# An antibody Fv against methylated-DNA–[protein]-cysteine S-methyltransferase

The target was methylated-DNA–[protein]-cysteine S-methyltransferase from a candidate division Zixibacteria bacterium.

Target sequence: MKKIYFTEFDSGKWKIYLAASDKGVVKISYGASSKFDFFAWLEDKFPGYMFEKNDSRTSAYASNIKKYINGKIKKLDIPIDLQANGFTKKVLTKLKKVPYGKTVTYGELAAMAGNPRASRAAGTACSKNPIPLVIPCHRVIAAGGRIGKYGGGERLKRKLLENEGVLGLKD

Starting Fv, numbered sequentially along each chain: VH: EVQLQQSGPELEKPGASVKISCKASGYTFTDDYMNWVKQSNGKSLEWIGNIDPEDGEISYNQKFKGRATLTVDKSSSTAYMQLKSLTSEDSAVYYCARWILTILTFHYWGQGTTLTVSS VL: DIQMTQSPASLSASVGETVTITCRASKNIKRRLAWYQQKQGKSPQLLVYNAARRAEGVPSRFSGSGSGTQFSLKINSLQPEDFGSYYCQHISSSSSTFGGGTKLEIK

The two are predicted to dock like this:
């Protein structure tokens, strides 16, 4: 029986759930997401797997994520096992390459993913990002310097961007 | 060993309130949702609602919203279901059930608490 | 809300026979369906979760199948201890719905 390992931990006021396969992190969720949504996503993507709480296999990932959220490190060099396909995979792959301290608009991200006319689809791909932080969807902003939506809530997005020196974004 | 031990039978009059307890042991109480289920006439099963013991978040079946109140006491690993404004339609067996999130289903059930509402 | 239509409501069968109980969901519920057995005077016991995954300790003569809107519980080679009631259940993040139940009587 194949396994997915998971853990939960706090970073400040954010409760974070993390899951990993033998290849790397498959899912990070936080903020408004429920425990149910985390496990439902795992069952959808890994039917027939056993989901095992395993802090020892996940502690290094959790530690690095805490440091990153708190601005103590600039890089999340964590292996991932990305469950995405099609245009979503293209978008998320390019998004992973957006450097610390830089932002792109949804239109720029769409162009990077090979379809400059697909900014709405790039936004949808970002909303489906299973591995935020490591795939830095907080670095994607709306046109006109507007901060845009974020699965972890606007406050976390601002904190992450402020850690990276990105200030003054509008609602 | 996982056990859910419910409080004993209740006899109430119409218009009263009742509070049923469910004490959990054998697992980390805050890991999984606690659910409450009504069984009428020894047959019909109805979900009342659930509560996340970690943060107190609750979902209610619309049918019971406003009449049922779910709470937990983390220190005693105990969940509670209060039902107010009782009528004879509330006579039933009430179960708590642990919703194990890693399998997305109820695996462990309490023994049931019989509530009789009569004048 | 999702409606779960379970059939038959009652069923009689002999020891050694094979029976099938069905549940239909009013909309696509993927594999989020469980099956329970309840003996008289006892609490429900999990048989199958995620549509087809047998719970620990459940005999292999019990099998679940289906996805989407159509689901079945099959009981091969009925034993005397299999009489009782059977329920399907759909679970979501904010609700749960049980089927109406099937009373299985052993001839």
């Amino acid at each position: 029986m194949k396994k997915i390992y998971f853990t939960e931990f706090d970073s400040g006021k954010w409760k974070i759930y993390l899951a990993a396969s033998d290849k790397g992190v498959v899912k990070i969720s936080y903020g408004a997401s429920s425990k149910f949504d985390f496990f439902a996503w795992l069952e959808d993507k890994f039917p027939g797997y056993m989901f095992e709480k395993n802090d020892s296999r996940t502690s290094a990932y959790a530690s690095n994520i805490k440091k990153y959220i708190n601005g103590k490190i600039k890089k999340l060099d964590i292996p991932i096992d990305l469950q995405a396909n099609g245009f979503t995979k293209k978008v998320l792959t390019k998004l992973k390459k957006v450097p610390y301290g830089k932002t792109v608009t949804y239109g720029e991200l769409a162009a990077m993913a090979g379809n400059p006319r697909a900014s709405r689809a790039a936004g949808t791909a970002c909303s489906k990002n299973p591995i935020p932080l490591v795939i830095p969807c907080h670095r994607v902003i709306a046109a006109g310097g507007r901060i845009g939506k974020y699965g972890g809530g606007e406050r976390l997005k601002r904190k992450l961007l402020e850690n990276e020196g990105v200030l003054g974004l509008k609602d | 060993e996982v056990q859910l031990q419910q409080s004993g039978p209740e006899l109430e009059k119409p218009g009263a309130s009742v509070k049923i307890s469910c004490k959990a042991s054998g697992y980390t109480f805050t890991d999984d949702y606690m659910n409450w289920v009504k069984q009428s006439n020894g047959k019909s099963l109805e979900w009342i609602g659930n509560i996340d013991p970690e943060d107190g978040e609750i979902s209610y079946n619309q049918k019971f919203k406003g009449r049922a109140t779910l709470t937990v006491d983390k220190s005693s690993s105990t969940a509670y279901m209060q039902l107010k404004s009782l009528t004879s339609e509330d006579s039933a067996v009430y179960y708590c059930a642990r919703w194990i999130l890693t399998i997305l289903t109820f695996h462990y059930w309490g023994q049931g608490t019989t509530l009789t509402v009569s004048s | 809300d999702i409606q779960m239509t379970q059939s038959p409501a009652s069923l009689s069968a002999s020891v050694g026979e094979t029976v099938t109980i069905t549940c239909r969901a009013s909309k696509n519920i993927k594999r989020r369906l469980a099956w329970y057995q309840q003996k008289q005077g006892k609490s429900p016991q999990l048989l199958v979760y995620n549509a087809a995954r047998r719970a620990e300790g459940v005999p292999s003569r019990f099998s679940g199948s289906g996805s989407g809107t159509q689901f079945s519980l099959k009981i091969n080679s009925l034993q005397p201890e299999d009489f009782g009631s059977y329920y399907c259940q759909h679970i979501s993040s904010s609700s749960s719905t049980f089927g109406g139940g099937t009373k299985l009587e052993i001839k």

All structures and binding effects described here were computed and would need confirmation by experiment.

## Heavy-chain D31E and light-chain S93L

Heavy-chain D31, in CDR-H1, lay near the like-charged target E8, while light-chain S93, in CDR-L3, rested against target F36. Following D31E and S93L, predicted binding was essentially unaltered, and the starting design remained the reference.

The new glutamate no longer approached target E8 and only grazed K35, while the leucine kept the F36 contact. Neither gained a substantial new partner, although opposing effects could have cancelled.

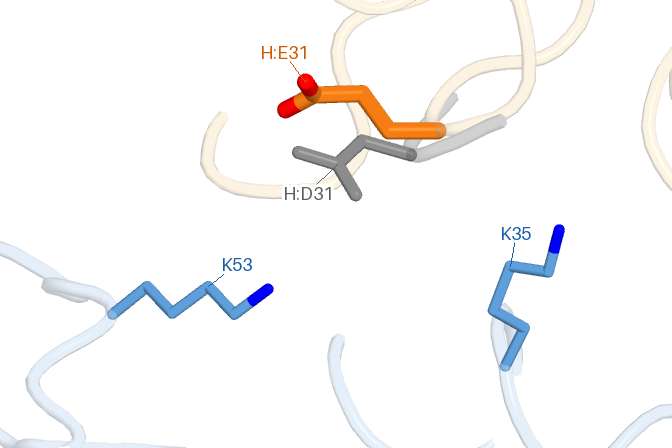
Heavy-chain D31E near target K35 and K53, with the old side chain gray, the new one orange and target residues blue. Only one of the repeated predictions is pictured each time, with dashes for its possible hydrogen bonds; the description keeps to bonds found in a majority of the models.

## Light-chain K30R

Light-chain K30, in CDR-L1, formed a salt bridge with target D44. With arginine in its place, predicted binding deteriorated, and the lysine was retained.

The arginine preserved the bridge and also packed against D44, so the contacts did not explain the loss. Its broader guanidinium group may have fitted less comfortably despite carrying the same charge.

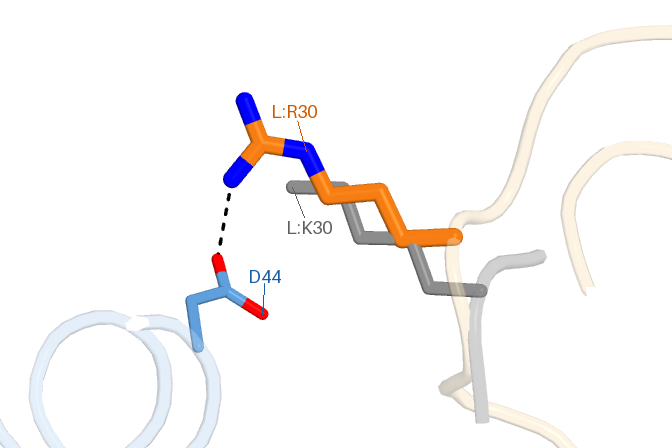
Light-chain K30R beside target D44.

## Heavy-chain E54D and I103Q

Heavy-chain E54, in CDR-H2, formed salt bridges with target K15 and K35, packed against K35 and lay near the acidic E8. Heavy-chain I103, in CDR-H3, had no persistent target contact. Computed affinity stayed flat for the E54D and I103Q mutant, leaving the reference unchanged.

The shorter aspartate gave up the packing but held both bridges, and the glutamine found no partner. Heavy-chain D31 also lost its proximity to target E8. Preserving the charge pairs may have been sufficient.

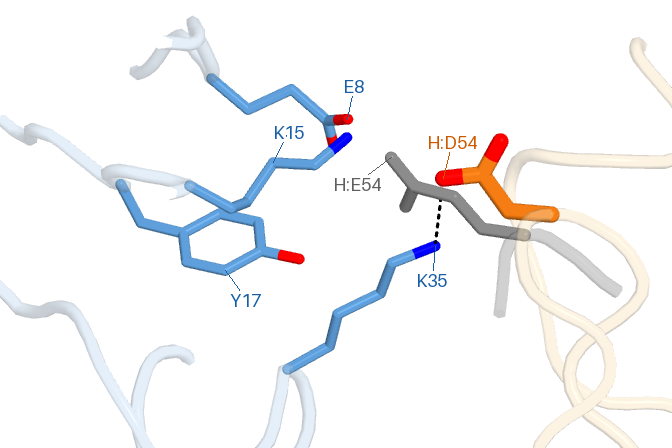
Heavy-chain E54D among target E8, K15, Y17 and K35.

## Heavy-chain E57K

Heavy-chain E57, in CDR-H2, made no lasting contact with the target. Relative to the reference, E57K improved predicted binding, and this mutant became the new reference.

The lysine made no lasting contact either. Heavy-chain D31 no longer lay close to target E8, but that change had already occurred without evident benefit. One possible explanation was electrostatic: reversing a charge near the acidic heavy-chain D52, E54 and D55 could have eased repulsion within the loop or toward the target.

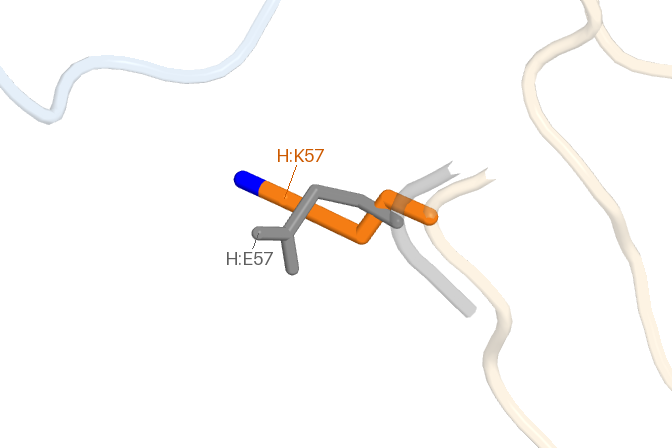
Heavy-chain E57K, with no target residue near enough to be drawn.

## Heavy-chain Y33A

Heavy-chain Y33, in CDR-H1, lightly brushed target S34, K35 and F36. As a variant of the reference, Y33A was predicted to be a weaker binder and was set aside.

Alanine lost these contacts, and the backbone hydrogen bond from heavy-chain T30 to target K35 disappeared. The aromatic ring probably supported this part of the interface more than its light contacts suggested.

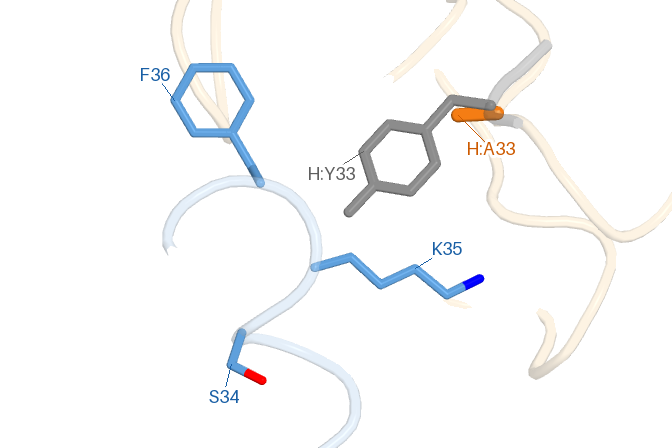
Heavy-chain Y33A near target S34, K35 and F36.

## Heavy-chain E54D and light-chain R31Y

Heavy-chain E54 bridged target K15 and K35, while light-chain R31, in CDR-L1, hydrogen-bonded to the backbone of target E43. Following E54D and R31Y, predicted binding was greatly reduced, and neither mutation was kept.

The aspartate retained only the K15 bridge. The tyrosine lay against target E43 and D44 and hydrogen-bonded to D44, but light-chain R32 lost its packing against target A40, and light-chain R53 its bond to the target Y49 backbone. Removing a positive charge beside two acids may have outweighed the new contacts, though this mutant alone could not apportion the loss.

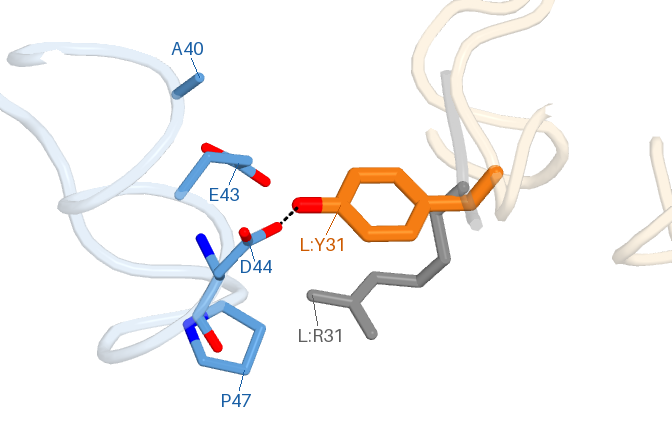
Light-chain R31Y near target A40, E43, D44 and P47.

## Heavy-chain H107K and light-chain L33V

Neither heavy-chain H107, in CDR-H3, nor light-chain L33, in CDR-L1, consistently touched the target. With H107K and L33V, predicted binding held steady and the reference stood.

Both replacements stayed out of contact. Heavy-chain D31 again approached target E8, and light-chain R53 lost its bond to target Y49, without apparent cost. Added positive charge thus seemed to be no general route to improvement.

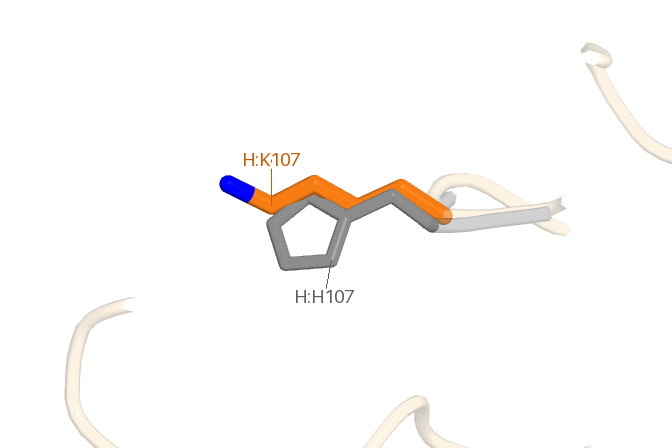
Heavy-chain H107K, with no target residue within drawing range.

## Heavy-chain E54D

Heavy-chain E54, the partner of target K15 and K35, was next shortened to aspartate on its own. Computed affinity was about level, and the reference kept its glutamate.

The aspartate held both bridges and no longer lay close to target E8. Either acid appeared to serve, suggesting that the earlier large loss arose from light-chain R31Y or from the combination.

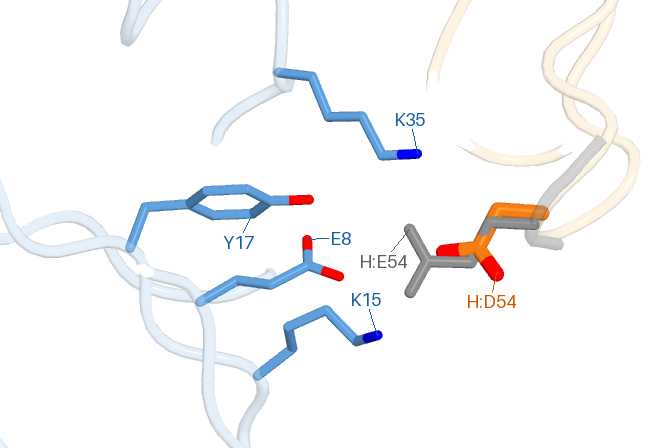
Heavy-chain E54D with target E8, K15, Y17 and K35.

## Light-chain S93F

Light-chain S93 presented a small side chain to target F36. Relative to the reference, predicted binding deteriorated sharply with S93F, which was discarded.

The phenylalanine still touched F36, but light-chain R32 no longer packed against target A40, light-chain R53 lost its bond to target Y49, and heavy-chain D31 approached target E8. Leucine had been tolerated here in a double mutant, so the likely difficulty was the larger, rigid ring disturbing neighbouring contacts.

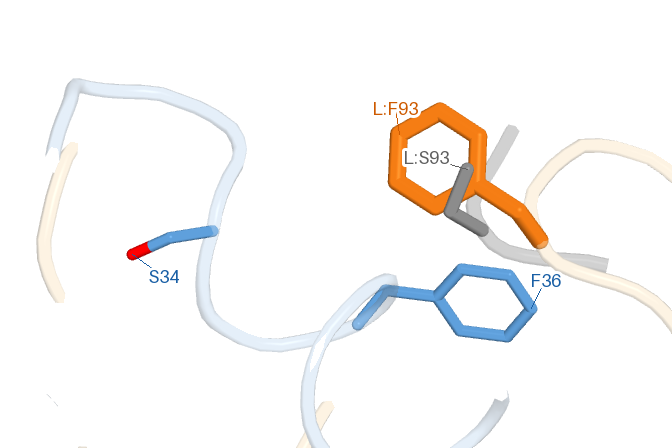
Light-chain S93F beside target S34 and F36.

## Heavy-chain T102L and light-chain R31V

Heavy-chain T102, in CDR-H3, nestled against target F6 and F39, while light-chain R31 bonded to the target E43 backbone. The T102L and R31V mutant was predicted to be a much weaker binder than the reference and was dropped.

Leucine kept both aromatic partners, whereas valine scarcely reached E43. Light-chain R53 gained a salt bridge to E43, but heavy-chain L104 lost its packing there, and heavy-chain T30 its bond to target K35. A second large loss involving R31 suggested that this arginine mattered, although T102L could also have contributed.

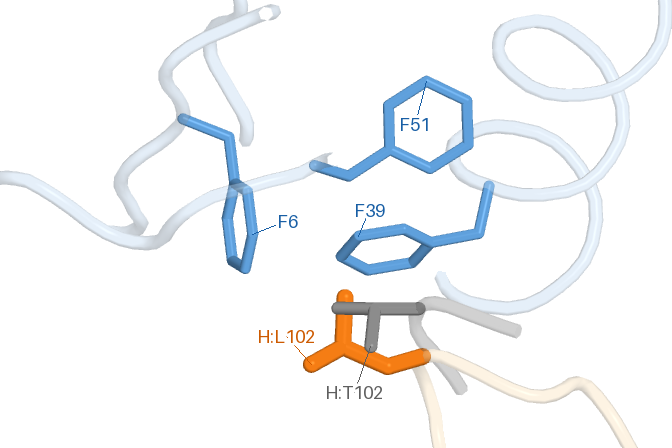
Heavy-chain T102L among target F6, F39 and F51.

## Heavy-chain L104M

Heavy-chain L104, in CDR-H3, sat against target F36, F39, A40 and E43 along one helical face. Following L104M, predicted binding was strongly reduced, so leucine stayed.

Methionine lost the E43 contact. Light-chain R31 and R53 also lost their bonds to the backbones of target E43 and Y49, respectively, and light-chain R32 its packing against target A40. Leucine's branched shape probably seated the helix against both chains in a way that hydrophobicity alone could not.

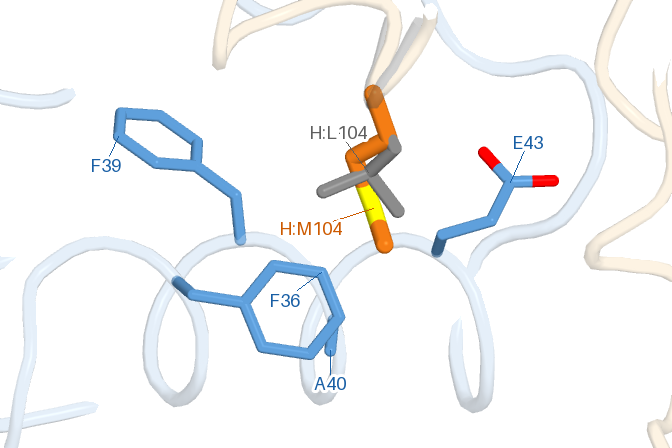
Heavy-chain L104M against target F36, F39, A40 and E43.

## Heavy-chain I103L and light-chain S92G

Heavy-chain I103 had no regular target partner, and light-chain S92, in CDR-L3, only skimmed target F36. With I103L and S92G, predicted binding improved, and both joined heavy-chain E57K in the reference.

The contacts were essentially unchanged and offered no explanation. Altered branching or glycine's backbone freedom might have helped the loops settle, but neither mutation was tested alone.

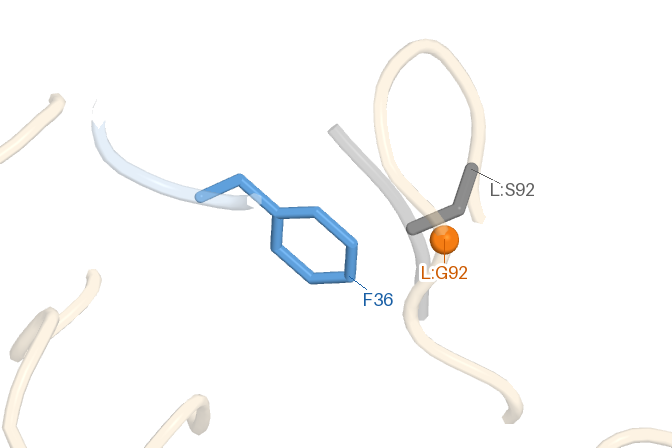
Light-chain S92G near target F36.

## Heavy-chain T30D and L104T

Heavy-chain T30, in CDR-H1, now only grazed target K35, while heavy-chain L104 still spanned target F36, F39, A40 and E43. Computed affinity fell steeply with T30D and L104T, and the reference was retained.

The aspartate formed no salt bridge with K35, and the threonine reached only F36 and F39. Light-chain R32 again lost its packing against target A40, and light-chain R53 its bond to target Y49. The resemblance to L104M pointed toward the smaller, more polar threonine, without excluding a cost from T30D.

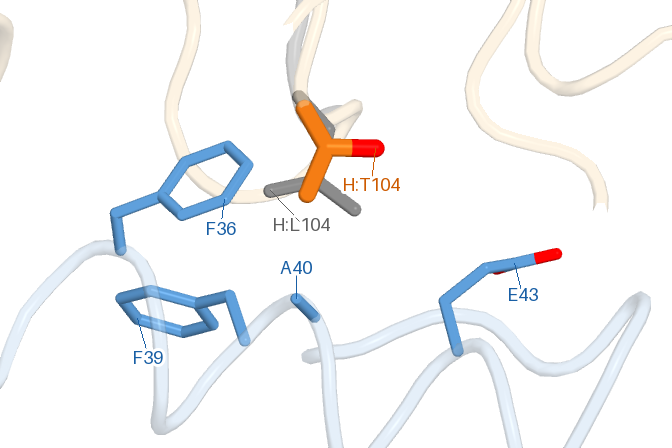
Heavy-chain L104T near target F36, F39, A40 and E43.

## Heavy-chain W99L

Heavy-chain W99, in CDR-H3, leaned against target F36. Relative to the reference, W99L improved predicted binding and was carried forward.

Leucine maintained that contact, while heavy-chain Y33 and L101 and light-chain I91 now packed against F36 as well. Removing the bulky indole probably allowed several loops to close around the target ring.

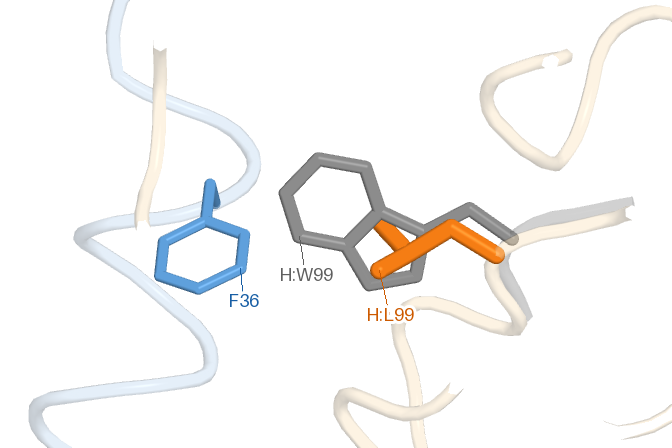
Heavy-chain W99L beside target F36.

## The resulting design and the target's preferences

The best design combined heavy-chain E57K, W99L and I103L with light-chain S92G. It was predicted to bind far better than the starting Fv, and its interface was modelled with confidence.

Final sequence: VH: EVQLQQSGPELEKPGASVKISCKASGYTFTDDYMNWVKQSNGKSLEWIGNIDPEDGKISYNQKFKGRATLTVDKSSSTAYMQLKSLTSEDSAVYYCARLILTLLTFHYWGQGTTLTVSS VL: DIQMTQSPASLSASVGETVTITCRASKNIKRRLAWYQQKQGKSPQLLVYNAARRAEGVPSRFSGSGSGTQFSLKINSLQPEDFGSYYCQHIGSSSSTFGGGTKLEIK

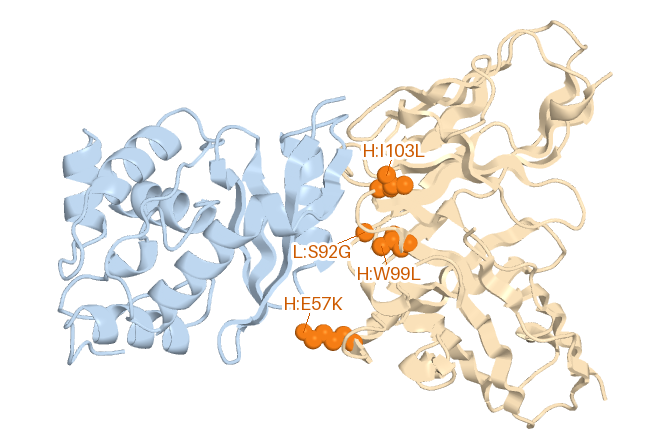
The final complex, with the target pale blue, the binder pale orange and the mutated side chains as orange spheres.

The predictions favored a closely fitted surface around target F36 and F39. On the heavy chain, this meant an aromatic Y33 and leucines at 99, 101 and 104, with T102 reaching target F6, F39 and F51. Light-chain R32, I91 and S93 completed the enclosure of F36.

Around this core, the favored design offered complementary charges. Heavy-chain D52 paired with target K35, and either acid at heavy-chain 54 could bridge K15 and K35. Light-chain K30 and R32 paired with target D44, while light-chain R31 held the target E43 backbone. Heavy-chain K57, and heavy-chain L103 together with light-chain G92, were also favored despite little or no direct contact.

The predictions argued against replacing heavy-chain L104, trimming heavy-chain Y33 to alanine, and placing phenylalanine at light-chain 93 or arginine at light-chain 30. Replacing light-chain R31 also appeared costly, though only double mutants supported that inference.